Antibody Fv variants against glutaredoxin

The target was glutaredoxin: MSETVFQHIQNLIDANPVMLFMKGDKLFPQCGFSARVVQILTHLGVPFETCNILESAELRQGIKDFSQWPTVPQLYVKGEFVGGCDIVTDMYQSGELETLLTEKGIATANA

The starting Fv, numbered sequentially along each chain, was: VH: EVTLKESGPALVKPTQTLTLTCTFSGFSLSGVYTAIGWIRQPPGKALEWLANIYWRGGKSYNPSLKNRLTISKDTSKNQVVLTMTNMDPVDTATYYCARADVKSYGVWGQGTMVTVSS VL: DIQMTQSPSSLSASVGDRVTITCLASEDILMVLAWYQQKPGKAPKLLIYAASYLQSGVPSRFSGSGSGTDYTLTISSLQPEDFATYYCQQRMGITKTFGGGTKVEIK

The two are predicted to dock like this:
């Protein structure tokens, strides 16, 4: 993948404490797995930004190469890759995600 | 290097509580997702996931067994402990602990055989 | 729970054969599927994660494919050390369920 796509991805991650790469956007997710992560973050009251990877084939492939993970959604918190839908759901259901967010200083509704 | 080793009794009587300990070393504090899980395997049968405990203290349990299972950790001793109540002969199995990251269960202990018998 | 139906339950093969093992999930698991190899008396060993990514140190004759509910492990040219039992596992659901296993035996 182009180094320009990797720099764009890195810039989004660096600029946003909670960054979600997904199909669609917050208001209109384009797949159920992306929708699931949006629902989790919204329930926790976490401010987050999104990037719709459907906007560019280069971005769609670039995010997979960047993370070494084959699917979207992909969640990043304070520069670190948290995981995809499976990991985020698992961490949410176990309480691990809210603890991570609190440790990183990310405000949540249940803080 | 990450290593894990299971310990506990080889023989347990029906209705007793099993306590298993997983002693680990070589864990990095880097990375966002890390768990220690317990998986069992009855002789000649398939693997069955029991529980995970996560780096930050989160826990998850196999729903079919959740009323019998408790998982905890003692980071000062590098140990994860699984307790399983009301043991029955059908619970006879090899019990493994394993470390998971975003990829999957990549590092396993050697396993410990637990026989439940009168 | 997401059920994993693995087939066949056993097969006999010769060194050099191409072997294919399948797992069907009861619902879409978004490629969150791993393959493990287990030899008698040993712990399972991770071969493939995320449906198709080879774990470090695993020979390239192993490959994984699939999406949605249908997944396949392929051994392109069976070697003597590959006679073992193989398990799939999904991690998309709450319960991290395994398939029933496929025993690969020497013919």
């Amino acid at each position: 993948m182009s180094e320009t796509v990797f720099q764009h991805i890195q810039n989004l991650i660096d600029a946003n404490p909670v960054m979600l790469f997904m199909k669609g956007d917050k208001l209109f997710p384009q797949c159920g797995f992306s929708a699931r992560v949006v629902q989790i973050l919204t329930h926790l009251g976490v401010p987050f930004e999104t990037c719709n990877i459907l906007e560019s084939a280069e971005l769609r492939q670039g995010i997979k190469d960047f993370s070494q993970w084959p699917t979207v959604p992909q969640l990043y918190v304070k520069g670190e890759f948290v995981g995809g839908c499976d990991i985020v759901t698992d961490m949410y259901q176990s309480g691990e995600l809210e603890t991570l967010l609190t440790e990183k200083g990310i405000a949540t509704a249940n803080a | 290097e990450v290593t894990l080793k299971e310990s506990g009794p080889a023989l347990v009587k029906p209705t007793q509580t099993l306590t298993l300990t997983c002693t680990f070393s070589g864990f990095s504090l880097s990375g966002v997702y890390t768990a220690i899980g317990w998986i069992r395997q009855p002789p000649g049968k398939a693997l069955e996931w029991l529980a995970n405990i996560y780096w930050r203290g989160g826990k998850s349990y196999n729903p079919s067994l959740k009323n019998r299972l408790t998982i905890s950790k003692d980071t000062s001793k590098n140990q994860v402990v699984l307790t399983m109540t009301n043991m029955d002969p059908v619970d006879t199995a090899t019990y493994y602990c394993a470390r998971a990251d975003v990829k999957s269960y990549g590092v396993w202990g050697q396993g410990t055989m637990v026989t439940v018998s009168s | 729970d997401i059920q994993m139906t693995q087939s066949p339950s056993s097969l006999s093969a010769s060194v050099g054969d191409r072997v294919t093992i399948t797992c069907l999930a009861s619902e879409d698991i978004l490629m969150v599927l791993a393959w493990y190899q287990q030899k008698p008396g040993k712990a399972p060993k991770l071969l493939i994660y995320a449906a198709s990514y080879l774990q470090s140190g695993v020979p390239s004759r192993f490959s994984g494919s699939g999406s949605g509910t249908d997944y396949t492990l392929t051994i392109s040219s069976l070697q003597p050390e590959d006679f073992a039992t193989y398990y799939c596992q999904q991690r998309m659901g709450i319960t991290k369920t395994f398939g029933g296993g496929t025993k690969v035996e020497i013919k």

Every structure and every effect on binding described here was computed, and none was measured.

1. In this binder, VH Tyr33Pro together with VH Gly58Asp greatly reduced predicted binding. In CDR-H1, Tyr33 had rested against target Ile87 and Met91 and hydrogen-bonded to Asp90, while the backbone of Gly58, in CDR-H2, had bonded to target Glu96. The variant could not be placed reliably on the target. Proline lacks the aromatic ring and hydroxyl, and aspartate may have repelled Glu96, so either mutation could have been responsible. The starting design remained the running best.

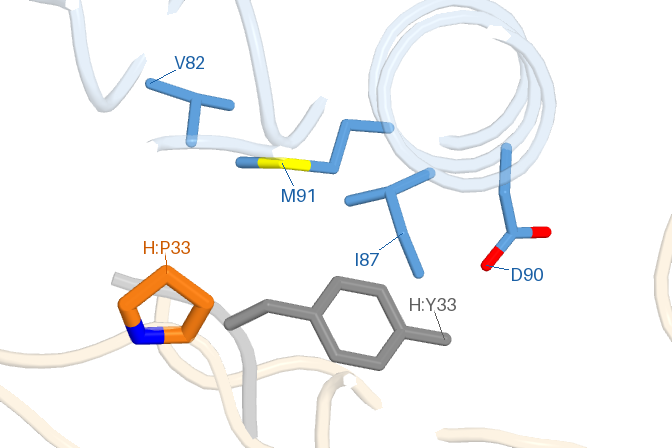
VH Tyr33Pro is overlaid on the earlier pose near target Ile87, Asp90 and Met91, with the old side chain gray, the new one orange and target residues blue. Dashes in these pictures mark polar contacts in a single prediction; some don't hold up in repeat predictions, and the text doesn't count them.

2. VL Arg91Ala versus the running best, in predicted binding: a large advantage to the running best. This CDR-L3 arginine had only grazed target Asp86 and Ile87, yet without it no dependable complex emerged. Such light contact did not explain the loss. The arginine may have supported the loop or offset the target's nearby negative charge.

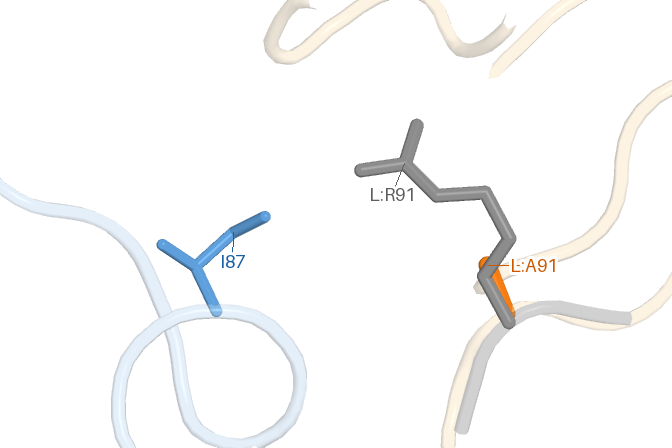
VL Arg91Ala is overlaid on the earlier pose beside target Ile87.

3. VH Val32Ser with VH Ser60Gln was predicted to bind far more loosely than the running best. Val32, in CDR-H1, had nestled against target Glu80, Val82 and Leu100, whereas Ser60, in CDR-H2, had only brushed target Asp90. The variant's binding position was uncertain. Lost nonpolar contact at VH 32 or crowding at VH 60 could have contributed, but the pair did not separate these effects.

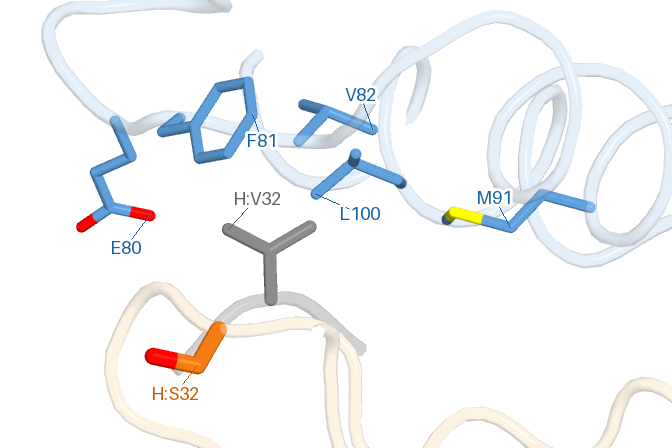
VH Val32Ser is shown with target Glu80, Val82 and Leu100.

4. In this binder, VH Val32Thr did not appreciably alter predicted binding. Threonine exchanged valine's contacts with target Glu80, Val82 and Leu100 for a hydrogen bond to Glu80. The two side chains share a size and a branched shape, and the new bond plausibly made up for the lost packing. Valine stayed in the running best.

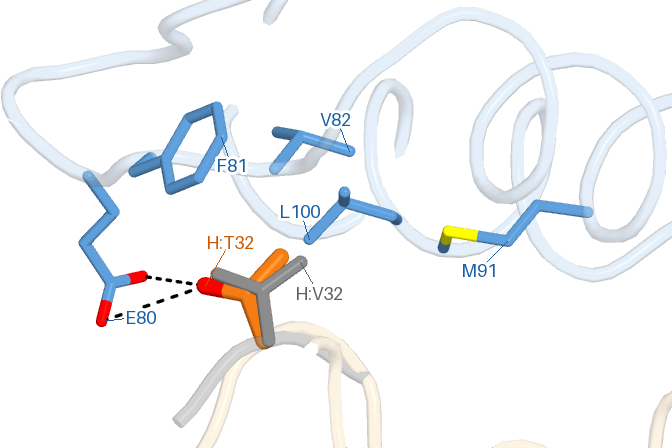
VH Val32Thr is shown with target Glu80, Val82 and Leu100.

5. VH Tyr54Asn versus the running best: computed binding strongly favored the running best. This CDR-H2 tyrosine had hydrogen-bonded to target Asp90 and lain across Asp90, Ser94 and Glu96. With asparagine, no convincing arrangement on the target was found. Asparagine can also form hydrogen bonds, but it was probably too short to cover this helical surface as a ring could.

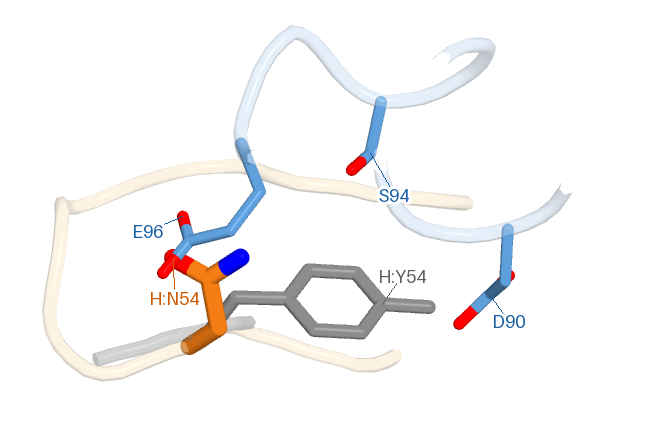
VH Tyr54Asn is overlaid on the earlier pose near target Asp90, Ser94 and Glu96.

6. VL Leu30Asn was flagged by the prediction as probably tighter than the running best. In CDR-L1, leucine had touched target Phe33 and Thr71, and asparagine kept only Phe33. Elsewhere, a hydrogen bond from the VH Gly57 backbone to target Glu96 disappeared. The contacts therefore did not explain the gain, though a small polar residue may have better suited a partly exposed site. This variant became the running best.

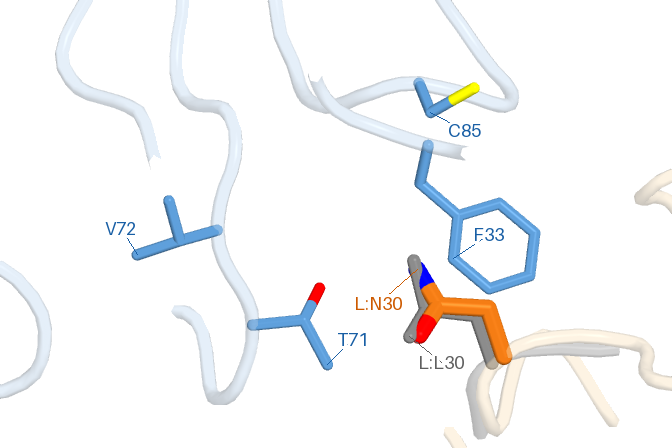
VL Leu30Asn is shown with target Phe33 and Thr71.

7. In this binder, VL Tyr53Ser left predicted binding about the same. The CDR-L2 tyrosine had leaned on target Pro70, while serine made no lasting contact with the target. Aromatic rings often stack well against proline, but this pairing apparently contributed little. The running best kept tyrosine.

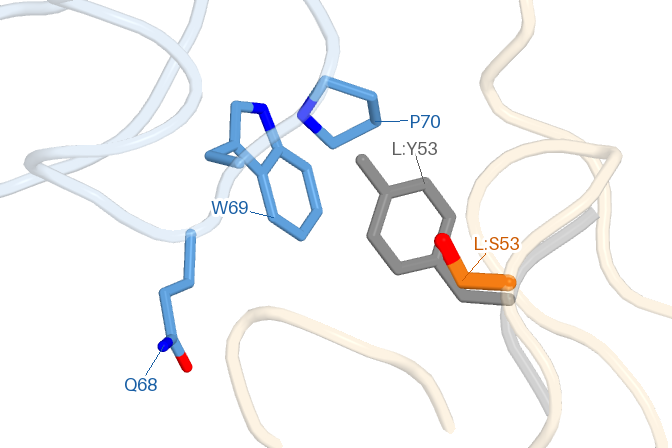
VL Tyr53Ser is shown with target Gln68, Trp69 and Pro70.

8. VH Val32Pro versus the running best, in modelled binding: a wide margin for the running best. Valine had contacted target Glu80 and Val82 in that design, and the proline variant had no well-defined position on the target. Unlike the tolerated threonine, proline restricts the backbone and removes its amide hydrogen, so it may have distorted CDR-H1.

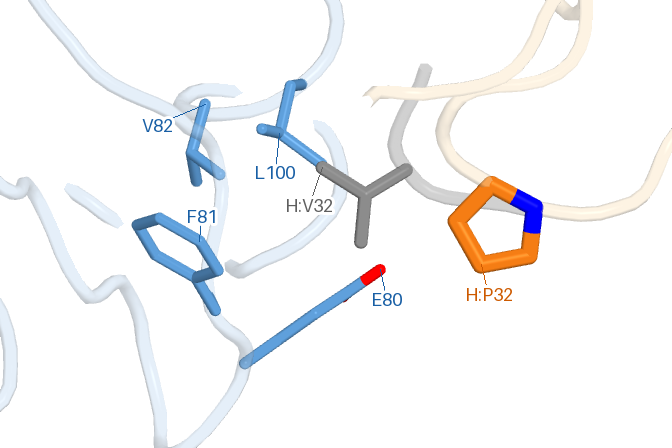
VH Val32Pro is shown with target Glu80, Phe81, Val82 and Leu100.

9. VL Asn30Ile was flagged as probably looser than the running best in the modelled complex. Both side chains lay against target Phe33, so the contacts offered no clear cause. Asparagine had now outperformed both leucine and isoleucine, suggesting that a larger hydrophobic residue was unhelpful here, even beside an aromatic ring. Asparagine was retained.

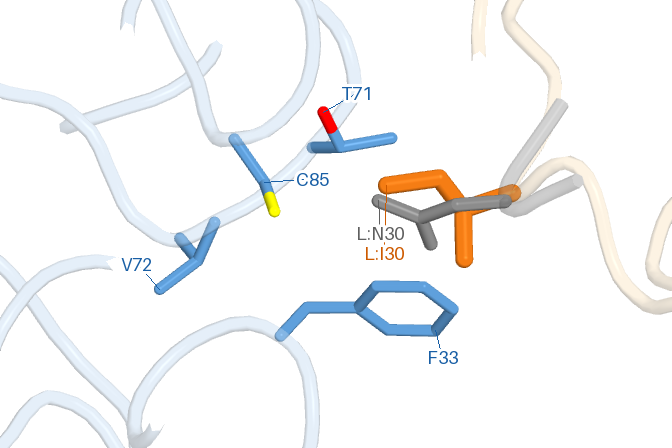
VL Asn30Ile is shown with target Phe33 and Thr71.

10. In this binder, VL Val32Arg reduced predicted binding. The CDR-L1 valine had touched target Asp86. Arginine kept that contact, added a salt bridge to the same residue and reached target Trp69. The cost of confining a long, charged side chain and stripping away its water may have outweighed these additions. The mutation was not carried forward.

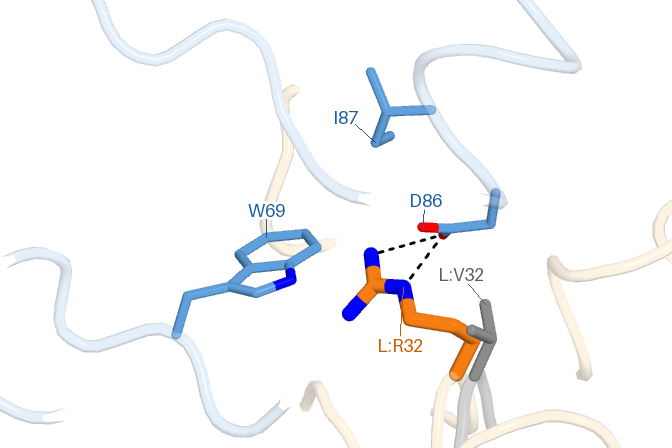
VL Val32Arg is shown with target Trp69, Asp86 and Ile87.

11. VL Asp28Glu with VL Asn30Phe versus the running best: a large predicted binding advantage to the running best. Both original CDR-L1 residues had sat against target Phe33, and the variant yielded no trustworthy bound structure. Both replacements were larger and may have crowded that ring. A penalty for phenylalanine would fit the leucine and isoleucine results, but glutamate's share remained unknown.

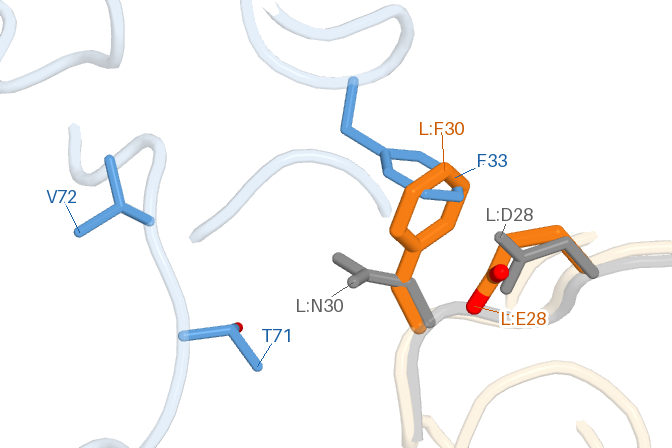
VL Asp28Glu and Asn30Phe are overlaid on the earlier pose near target Phe33, Thr71 and Val72.

12. VH Thr34Leu was predicted to bind more tightly than the running best. Neither residue at this CDR-H1 position made steady contact with the target, so direct interactions did not account for the gain. Leucine may have fitted better within the antibody and steadied the neighboring VH Val32 and Tyr33. The variant became the running best, carrying VH Leu34 alongside VL Asn30.

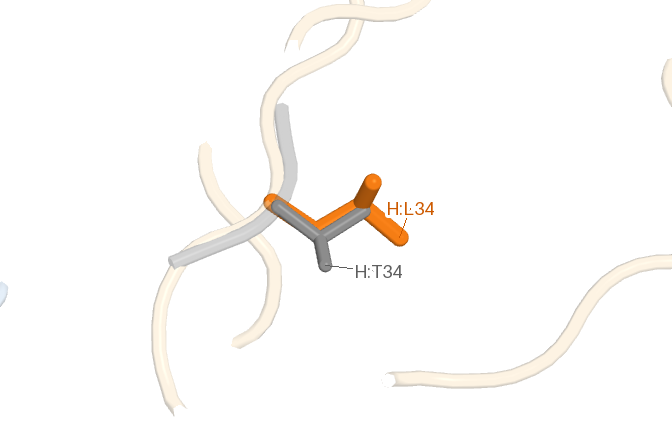
VH Thr34Leu is shown with no target residue near enough to be drawn.

13. In this binder, VH Tyr33Arg weakened predicted binding. Tyrosine's contacts with target Ile87, Met91 and Asp90 were gone. Arginine instead formed a salt bridge with target Glu80, hydrogen-bonded to the backbone of Phe81 and Val82, and lay against Val82. Nearby, VH Tyr54 gained contact with target Met91 but lost Ser94, VH Val32 lost target Val82, and the VH Trp55 backbone lost its bond to target Glu96. The new polar interactions apparently did not repay the loss of the ring and the disturbance around it. Tyrosine was retained.

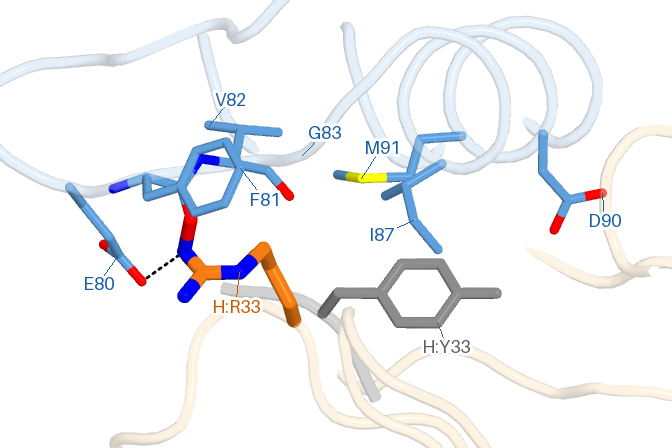
VH Tyr33Arg is shown with target Glu80, Phe81, Val82, Ile87, Asp90 and Met91.

14. VH Tyr54His versus the running best, in computed binding: roughly a tie. Histidine kept the hydrogen bond to target Asp90 and the contact with Glu96, and traded packing against Asp90 and Ser94 for a hydrogen bond to Ser94. The VH Trp55 backbone bond to target Glu96 was lost. Set beside the asparagine result, this suggested that the position needed a ring able to form hydrogen bonds. The running best kept tyrosine.

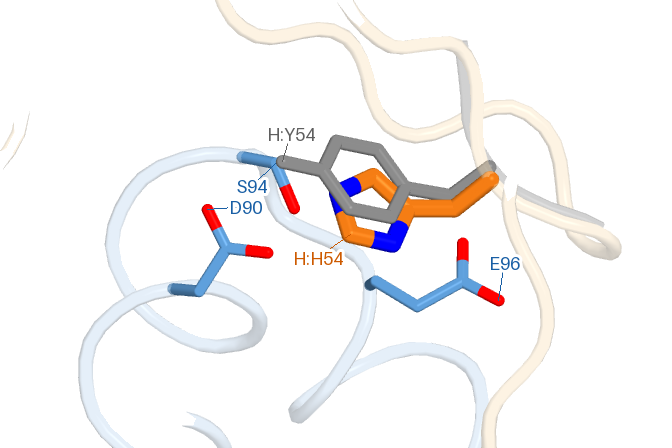
VH Tyr54His is shown with target Asp90, Ser94 and Glu96.

15. VL Val32Ala with VL Ala50Val was flagged by the prediction as probably tighter than the running best. VL 32 still touched target Asp86, and VL 50, in CDR-L2, still met target Trp69 and Pro70. The new contacts lay elsewhere: VH Val102, in CDR-H3, reached target Trp69, while VL Arg91 formed a salt bridge with target Asp86 and settled against Ile87. Shrinking one side chain and enlarging the other may have let the Fv seat more closely, though neither mutation could be credited alone. Both were carried forward.

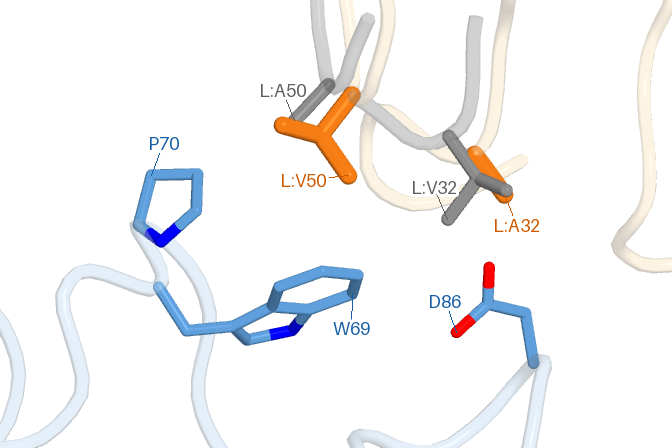
VL Val32Ala and Ala50Val are shown with target Trp69, Pro70 and Asp86.

The best design overall combined VH Thr34Leu with VL Leu30Asn, Val32Ala and Ala50Val. It was predicted to bind far better than the start, and its interface was modelled with confidence.

Its sequence was: VH: EVTLKESGPALVKPTQTLTLTCTFSGFSLSGVYLAIGWIRQPPGKALEWLANIYWRGGKSYNPSLKNRLTISKDTSKNQVVLTMTNMDPVDTATYYCARADVKSYGVWGQGTMVTVSS VL: DIQMTQSPSSLSASVGDRVTITCLASEDINMALAWYQQKPGKAPKLLIYVASYLQSGVPSRFSGSGSGTDYTLTISSLQPEDFATYYCQQRMGITKTFGGGTKVEIK

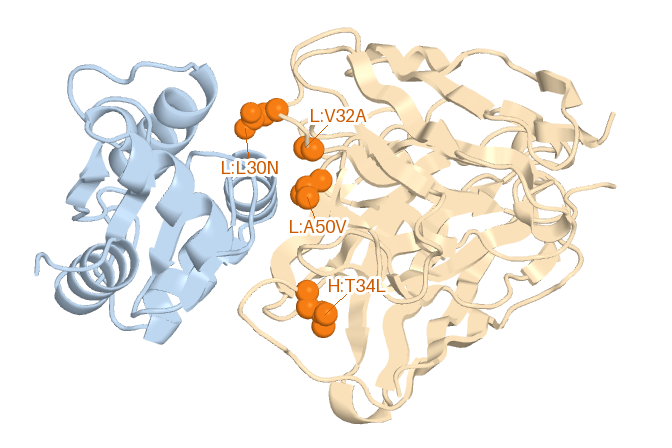
The whole final complex is shown with the target pale blue, the binder pale orange and the side chains that differ from the start as orange spheres.

Against glutaredoxin, the predictions favored hydrogen-bonding rings around target Asp90: tyrosine at VH 33, which also covered target Ile87 and Met91, and tyrosine or histidine at VH 54. They favored a small branched residue, valine or threonine, at VH 32 and leucine over threonine at VH 34. Positive side chains met the acidic surface. VL Arg91, which could not be spared for alanine, paired with target Asp86. VH Arg56 paired with target Glu96 and Glu103, and VL Lys96 with target Asp90, although neither was varied.

In VL, the predictions also preferred asparagine at 30 and the combination of alanine at 32 with valine at 50, while position 53 tolerated losing its ring. They disfavored proline at VH 32, asparagine at VH 54, larger hydrophobic residues at VL 30, and arginine at VH 33 or VL 32, even though each of those arginines made a new salt bridge.